# An antibody Fv against a MerR family transcriptional regulator

The surface this antibody covers on its target, a MerR family transcriptional regulator from Pseudomonadota, includes an acidic stretch of helix, the long loop after it, and a later helix that mixes hydrophobic and charged side chains.

Target sequence: MTTHIAEGVWLNTSDICSFDHLVEVSGLTRDDLSDLIEAGIIEPSNQDPGNYFFYTHCIVIARTARRLRDDFELDSHGLALTLKLLDRIDRLETELADAQARLGMSRHAGR

Starting antibody: VH: EVKLVESGGGLVKPGGSLKLSCTASGISLSDFLMSWVRQIPEKRLEWVASITKHGTQYYPDSVKGRFTISRDNVRNILYLQMSSLRSEDTALYYCARIRGNHYWGQGTLVTVSS VL: DIVMTQAAFSNPVTLGTSASISCRSTKSLRSIFAPDKLYWYLQKPGQSPQLLIYQGSVKNSGVPDRFSSSGSGTDFTLRISRVEAEDVGVYYCAQGVDTSYTFGGGTKLEIK

Predicted structure:
Amino acid sequence: MTTHIAEGVWLNTSDICSFDHLVEVSGLTRDDLSDLIEAGIIEPSNQDPGNYFFYTHCIVIARTARRLRDDFELDSHGLALTLKLLDRIDRLETELADAQARLGMSRHAGR
Amino acid sequence: EVKLVESGGGLVKPGGSLKLSCTASGISLSDFLMSWVRQIPEKRLEWVASITKHGTQYYPDSVKGRFTISRDNVRNILYLQMSSLRSEDTALYYCARIRGNHYWGQGTLVTVSS
Amino acid sequence: DIVMTQAAFSNPVTLGTSASISCRSTKSLRSIFAPDKLYWYLQKPGQSPQLLIYQGSVKNSGVPDRFSSSGSGTDFTLRISRVEAEDVGVYYCAQGVDTSYTFGGGTKLEIK
């Protein structure tokens, strides 16, 4: 499930939406979104802290985050932590798969 | 306009202590993850501390146990308390925001020398 | 513990020609929620670092069109077409995948 979300966000040069629009269309609170920014889960398309804009791929991420918030009754800090942990798990699984592939290649090449 | 101004750097002997300050204007430090990043002149940048908007602190192993990041939300000042200083801690220390928007101060120089 | 590797110097370039700066990470910078967590900074002499590129390829506001970043995963390239005198400085790549940040050693851009 989580890897398909990443595939859906490859078009980061798409339309831009405002912070207010992202709140409206995602169903997340401003605190939810602020914590996602500070955790590094989403990043604004600009560097003006009083007037953030986002690429539209952030809508997909925010709606996924909203589902997690609702399914597990998370507060904004818990939501950001949960998404960070999911990202870390995916990373570790990728590292494990890469290490296993190298191990198979090493055994094949170095027998 | 966001402005970060560091102070408190200076010359200190190995084993000594210093407390760095970063005065912020144009942002409220309580709303953001804030960091200290150091640089040996014309050499690598090294992250040394972060404090989240919720108060959680992070450090690399190279400074853990010797450095403490904190902030005063009323005065809007970020601090780095450094102790047990070593010669390899000699660097220009920047106050920075490196999540969301990216802002850097001008740095304050810490020299650890006998 | 992601190590970011850059060559210390670019080949000196003639004004108006292209320059490329490479950056390699020991682990993938990809996130399941966002583009690669790669950043490019320029540090001009006597100044603090300035953000050029974030999210792997997004130019910061005010960065000229002649700057671009390409690559993904572990290999990244910052490209400067039509190099100008103001582009002189040290270029750092950095990763922000988790709570720790790591920076490349920096690549110094020199003009012939």
């Amino acid at each position: 499930m989580t890897t398909h979300i990443a595939e859906g966000v490859w078009l980061n040069t798409s339309d831009i939406c405002s912070f207010d629009h992202l709140v409206e269309v995602s169903g997340l609170t401003r605190d939810d979104l602020s914590d996602l920014i500070e955790a590094g889960i989403i990043e604004p398309s600009n560097q003006d802290p009083g007037n953030y804009f986002f690429y539209t791929h952030c809508i997909v991420i925010a709606r996924t985050a909203r589902r997690l918030r609702d399914d597990f009754e998370l507060d904004s800090h818990g939501l950001a932590l949960t998404l960070k942990l999911l990202d870390r798990i995916d990373r570790l699984e990728t590292e494990l798969a890469d290490a296993q592939a190298r191990l198979g290649m090493s055994r094949h090449a170095g027998r | 306009e966001v402005k970060l101004v560091e102070s408190g750097g200076g010359l200190v002997k190995p084993g000594g202590s210093l407390k760095l300050s970063c005065t912020a204007s144009g942002i409220s430090l309580s709303d953001f993850l804030m960091s200290w990043v150091r640089q040996i002149p014309e050499k690598r940048l090294e992250w040394v501390a972060s404090i989240t908007k919720h108060g959680t602190q992070y450090y690399p192993d190279s400074v853990k146990g010797r450095f403490t990041i904190s902030r005063d939300n009323v005065r809007n000042i970020l601090y780095l308390q450094m102790s047990s200083l070593r010669s390899e801690d000699t660097a220009l220390y920047y106050c920075a925001r490196i999540r969301g928007n990216h802002y850097w101060g001008q740095g304050t120089l810490v020299t650890v020398s006998s | 513990d992601i190590v970011m590797t850059q060559a210390a110097f670019s080949n000196p370039v003639t004004l108006g020609t292209s320059a490329s700066i490479s950056c390699r990470s020991t682990k993938s910078l990809r996130s399941i929620f966002a583009p690669d967590k790669l950043y490019w900074y320029l540090q001009k002499p006597g100044q603090s670092p300035q953000l050029l590129i974030y999210q792997g390829s997004v130019k910061n506001s005010g960065v000229p069109d002649r700057f671009s970043s390409s690559g993904s995963g572990t290999d990244f390239t910052l490209r400067i077409s039509r190099v100008e005198a103001e582009d002189v400085g040290v270029y750092y790549c950095a990763q922000g995948v988790d709570t720790s940040y790591t920076f490349g050693g920096g690549t110094k851009l020199e003009i012939k």

All structures here are modelled, and every effect on binding comes from computation rather than experiment. Binder residues carry the prefix VH or VL and are numbered sequentially along each chain; unprefixed residues belong to the target. Each mutant is made from the incumbent, the best design so far.

## The light-chain loops and the end of CDR-H3

Q: Is VL S28A an upgrade?

A: No, it is a predicted sidegrade. VL S28 hydrogen-bonds to R91 through its backbone, while alanine makes no lasting contact, so that bond seems dispensable.

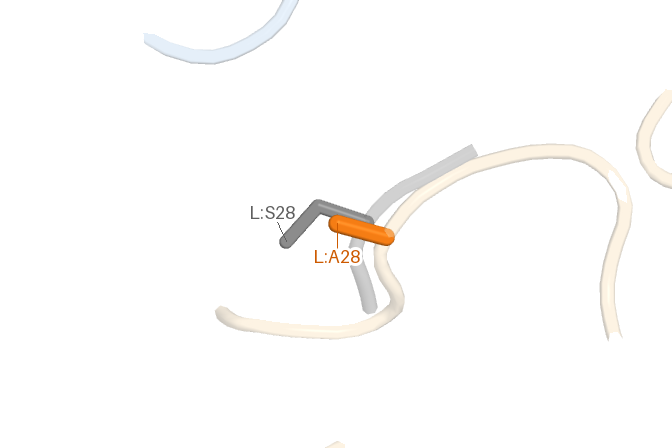
VL S28A, with the old side chain gray and the new one orange; target residues, blue in other close-ups, are too distant to appear. Each close-up shows one of several predicted models, with close polar atoms joined by dashes; a bond that most other predictions lack is treated as absent in the text.

Q: Does binding rise after VL Q55H?

A: No, predicted binding falls sharply. The glutamine lies against E43 and hydrogen-bonds to its backbone. A rigid ring may be unable to copy that geometry, but the mutant cannot be placed reliably, leaving the cause uncertain.

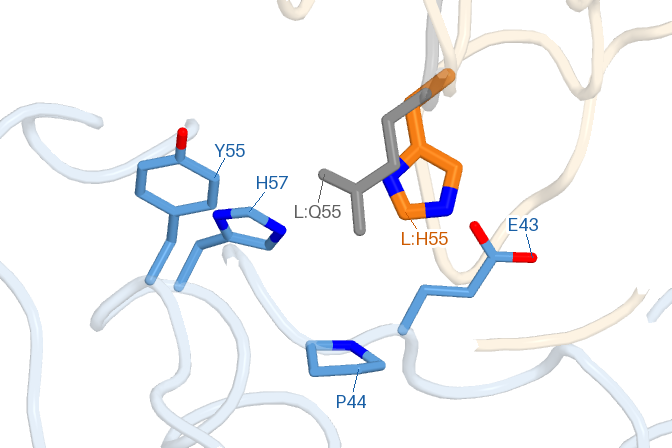
VL Q55H with target E43, P44, Y55 and H57.

Q: Following VL V58T, how does the binder compare with the incumbent?

A: It is expected to bind comparably. Valine rests on Y55, which the more polar threonine only grazes. Elsewhere, VH H54 gains contact with D35.

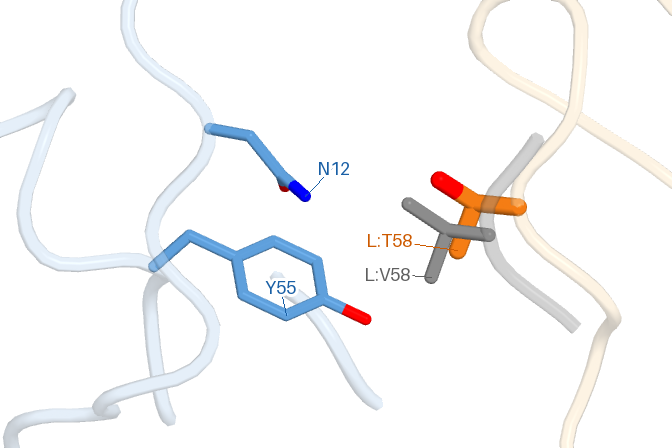
VL V58T with target N12 and Y55.

Q: How should VH H102N rank against the incumbent?

A: Below it in predicted binding. VH H102 bonds to Q47 through its backbone, which asparagine could in principle also do. With no dependable model of the mutant complex, the loss is unexplained.

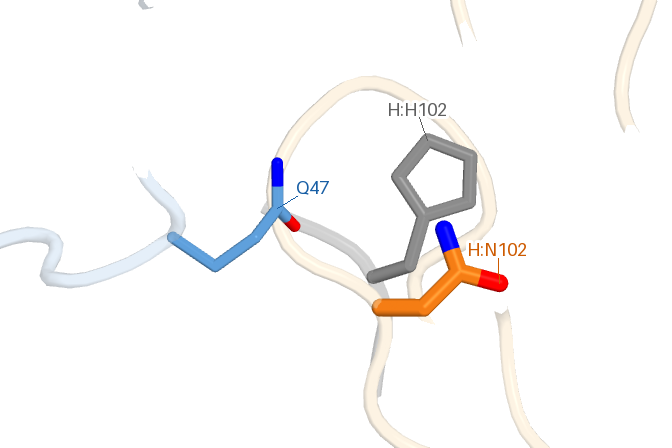
VH H102N, laid onto the earlier design's pose, with target Q47.

## The charged helices and the loop around N46

Q: Is VL T99D an upgrade?

A: Yes, a predicted upgrade, and it becomes the incumbent. Threonine hardly reaches K84, whereas aspartate settles against it in a salt bridge. VL D98 also gains a bridge to R91, although VL K27 loses E95. Acidic side chains in CDR-L3 appear to suit this basic face of the helix.

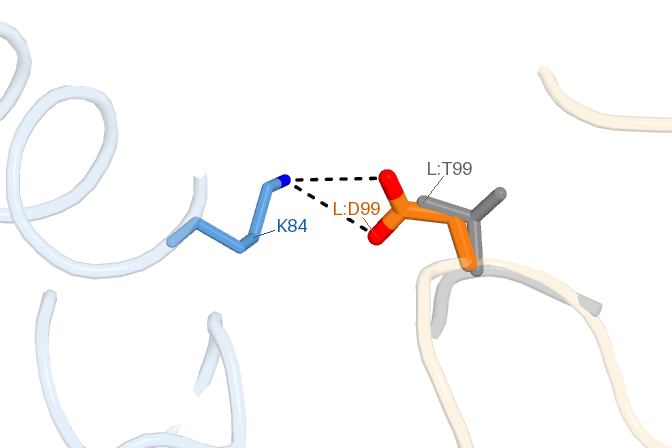
VL T99D with target K84.

Q: Does binding rise after VL R30K+S61V?

A: No, predicted binding stays flat. In the incumbent, VL R30 forms a salt bridge with D90 and a hydrogen bond with T94; lysine merely brushes R91. VL V61 packs against N46, where serine only skimmed Q47, and VH R99 loses its packing against A39. These changes may cancel, or each may matter little.

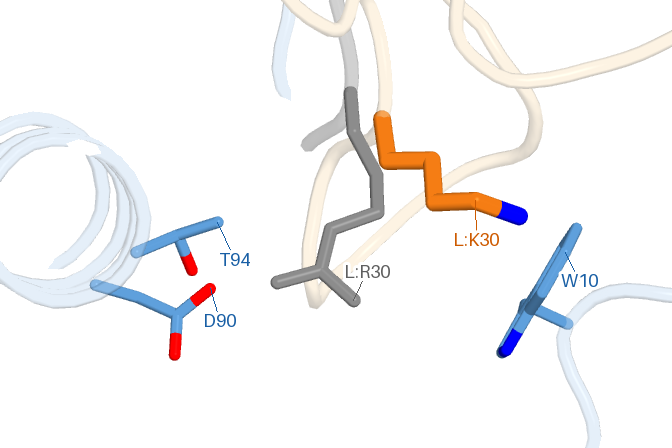
VL R30K with target W10, D90 and T94.

Q: Following VH H54Y + VL N60L, how does the binder compare?

A: It is predicted to bind better, and both substitutions are kept. Tyrosine preserves the histidine's hydrogen bond to D35 and contact with H77, and adds packing against D35. Leucine retains the contact with Q47 and extends to S45. Fuller surface contact probably helps, but neither substitution can be credited alone.

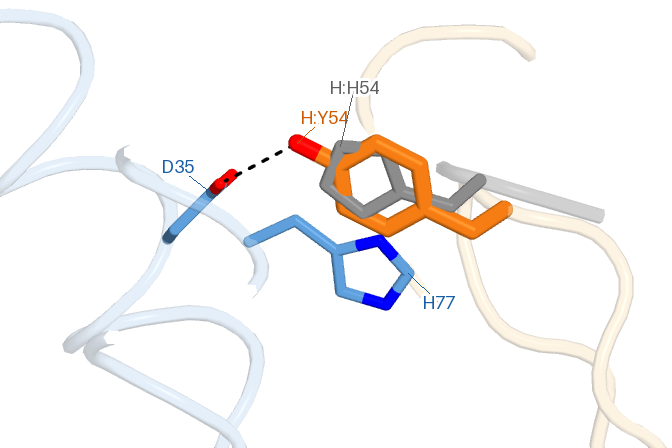
VH H54Y with target D35 and H77.

## The I37–Y52 stretch and the patch around L86

Q: Where does VH G100L rank against the incumbent?

A: Below it in modelled binding. Glycine sits loosely near I37, P44, Q47 and Y52. Leucine presses on I37 and P44 and bonds to Q47 through its backbone, while VL Q55 gains a bond to E43. However, packing is lost between VH R99 and G40, VH N101 and Q47, and VL Y39 and E43. The added bulk seems to unseat its neighbours.

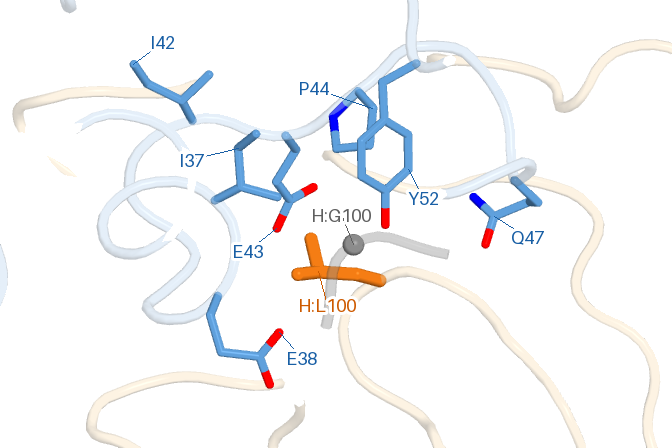
VH G100L amid target residues including I37, P44, Q47 and Y52.

Q: Is VL Y39T an upgrade?

A: No, the prediction is more of a sidegrade. Tyrosine touches and hydrogen-bonds to E43, while the shorter threonine holds no stable contact. That interaction apparently adds little.

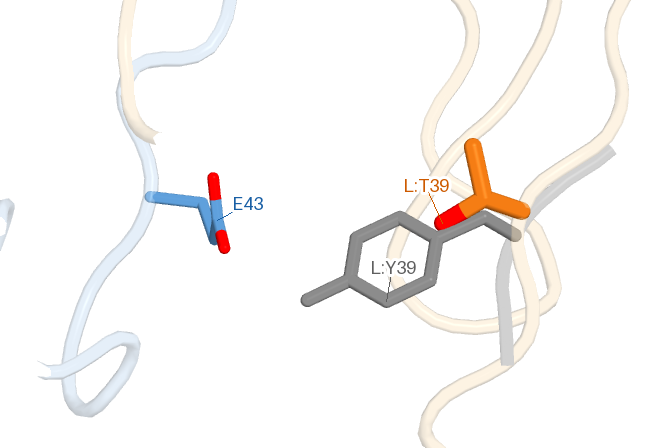
VL Y39T with target E43.

Q: Does binding rise after VH R99Y + VL K37V?

A: No, computed binding falls. The arginine lies along E38, A39 and G40, hydrogen-bonding to the backbone of E38 and A39; tyrosine keeps only the G40 contact. Valine loses the lysine's bond to the G40 backbone. Long, flexible donors probably suit the carbonyls at this helix end, though either substitution could cause the drop.

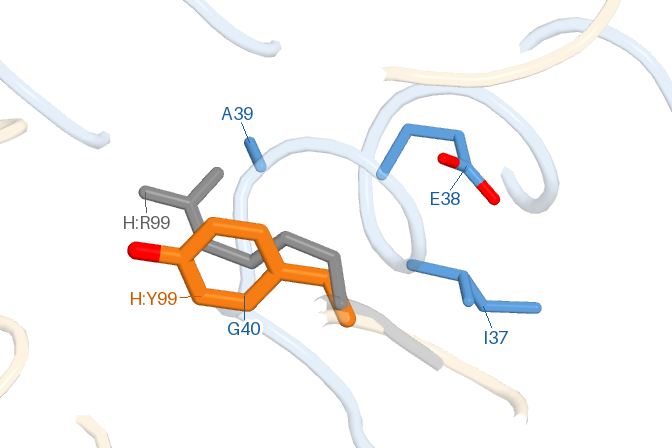
VH R99Y with target I37, E38, A39 and G40.

Q: Following VL I32M, how does the binder compare with the incumbent?

A: Its predicted binding is comparable. Both side chains rest against L86, D87 and D90, and the backbone bond to D87 survives, so either hydrophobic shape seems to serve.

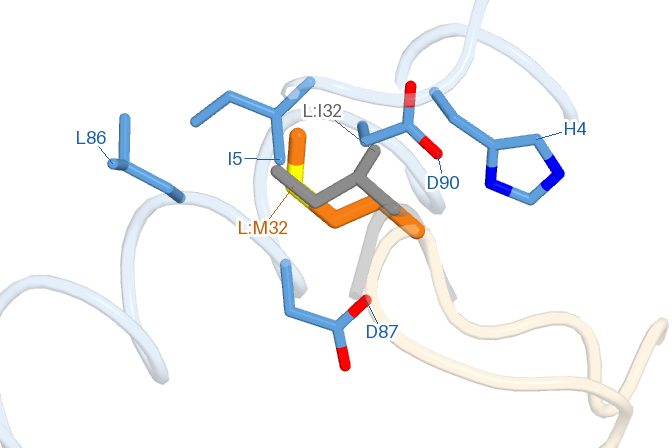
VL I32M with target H4, I5, L86, D87 and D90.

Q: How should VH N101Q be ranked?

A: Above the incumbent in predicted binding, so it takes over. Asparagine hydrogen-bonds to Y52 and the Q47 backbone. Glutamine gives up those bonds and a contact with P49, but stays against Q47 and Y52 and bonds to the backbone of N46, D48 and N51. Its extra methylene plausibly carries the amide farther into the loop.

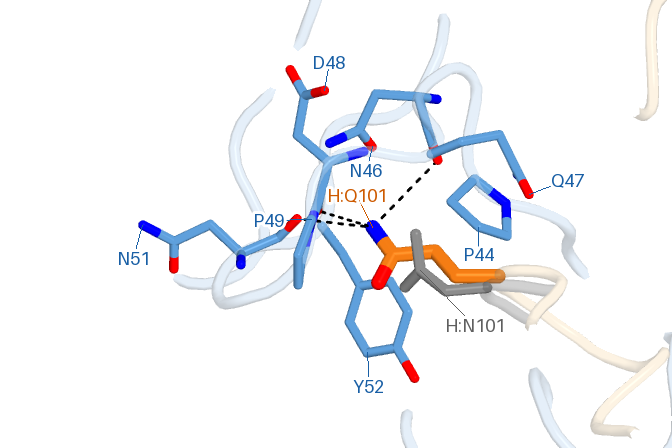
VH N101Q with target loop residues including N46, Q47, D48, N51 and Y52.

## The D35–E38 helix and its adjoining loop

Q: Is VH Y54F + VL L60V an upgrade?

A: No, it is a large predicted downgrade. Phenylalanine touches D35, S76 and H77 but has no hydroxyl to bond with D35. Valine keeps Q47 and loses S45. The binder shifts: VH R97 loses its bond to Y52, VH Q101 loses those to N46 and D48, and VH R99 nears the like-charged K84. New bonds from VH G100 to Q47 and VL Y54 to N46 apparently fail to compensate. The substitutions' separate effects are unknown.

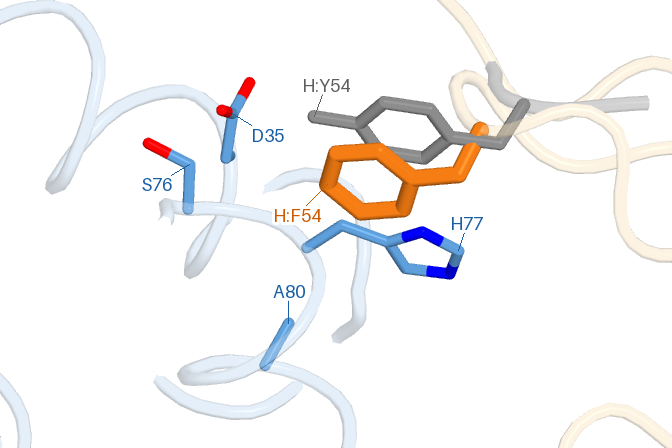
VH Y54F with target D35, S76, H77 and A80.

Q: Does binding rise after VH F32V?

A: No, it is expected to stay flat. Valine meets E38 as phenylalanine does, suggesting that a ring is unnecessary. Contacts from VH R99 to G40, VL K27 to E95 and VL Y54 to P44 lapse without evident cost.

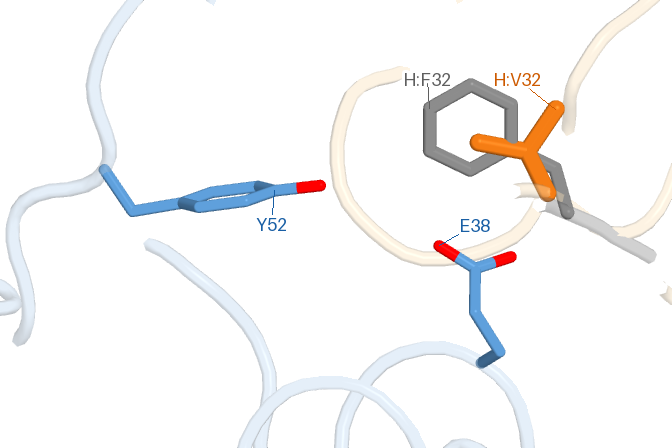
VH F32V with target E38 and Y52.

Q: Following VH Q101P, how does the binder compare?

A: It is predicted to bind worse. Proline sits against Q47, P49 and Y52 but cannot donate the glutamine's hydrogen bonds to the loop backbone. A salt bridge from VL K37 to E43 also disappears. Packing alone seems a poor replacement for the amide.

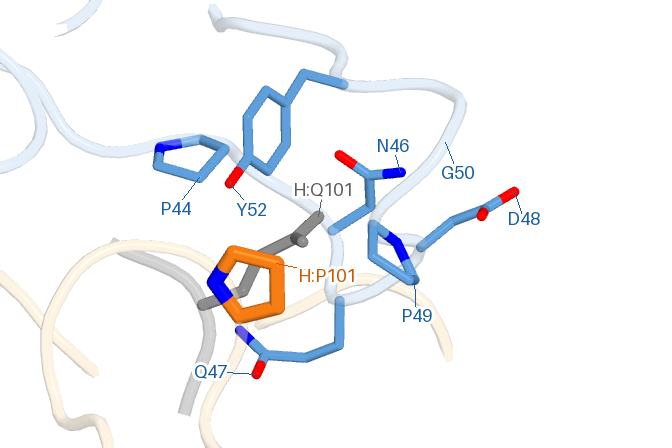
VH Q101P with target loop residues including N46, Q47, D48, P49 and Y52.

Q: Where does VL P35Y rank against the incumbent?

A: Above it in computed binding, and it is kept. Proline makes no persistent contact in the incumbent, while tyrosine leans on I61 and hydrogen-bonds to the backbone of G40 and I41. A ring tipped with a hydroxyl seems suited to this mixed surface. VL F33 gains T64 and VL K37 forms a salt bridge with D87, while contacts from VH R99 to G40, VL R30 to R91 and VL S31 to D87 are lost.

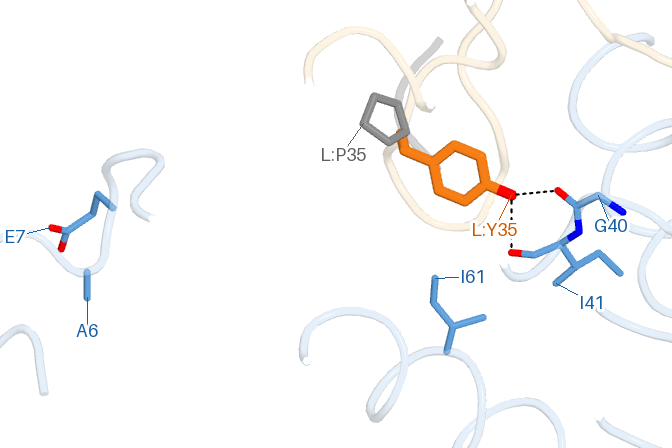
VL P35Y with target A6, E7, G40, I41 and I61.

## The whole interface

The best design carries VH H54Y+N101Q and VL P35Y+N60L+T99D. Its interface is modelled with confidence, and it is predicted to bind far better than the starting antibody.

Final sequence: VH: EVKLVESGGGLVKPGGSLKLSCTASGISLSDFLMSWVRQIPEKRLEWVASITKYGTQYYPDSVKGRFTISRDNVRNILYLQMSSLRSEDTALYYCARIRGQHYWGQGTLVTVSS VL: DIVMTQAAFSNPVTLGTSASISCRSTKSLRSIFAYDKLYWYLQKPGQSPQLLIYQGSVKLSGVPDRFSSSGSGTDFTLRISRVEAEDVGVYYCAQGVDDSYTFGGGTKLEIK

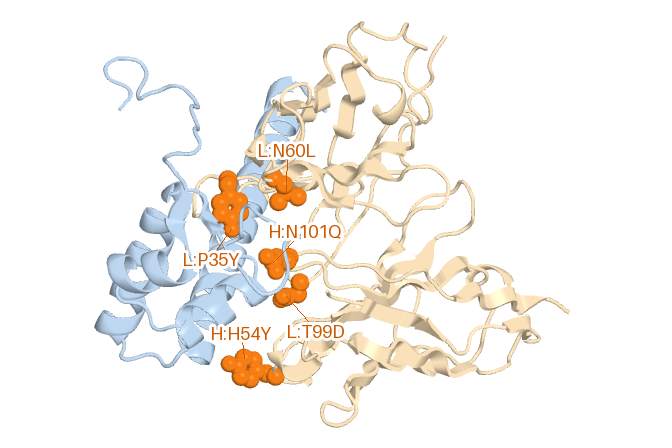
The final complex, with the target pale blue, the binder pale orange and the substituted side chains as orange spheres.

The predictions favor side chains that hydrogen-bond to the target's exposed backbone: glutamine at VH 101 for the N46–N51 loop, tyrosine at VL 35 for G40 and I41, and probably arginine at VH 99 for E38 and A39. They also favor complementary charge, with aspartates at VL 98 and 99 facing K84, R88 and R91. VH Y54 and VL L60 are supported as a pair. VH K53 and VH R97, which meet D35 and E38, and VL F33, on the hydrophobic patch around I61, look useful but are never varied.

VL 28, 32, 39 and 58 and VH 32 tolerate the substitutions tried. The predictions argue against bulk at VH 100, proline at VH 101, asparagine at VH 102 and histidine at VL 55, and against the pairs VH R99Y + VL K37V and VH Y54F + VL L60V.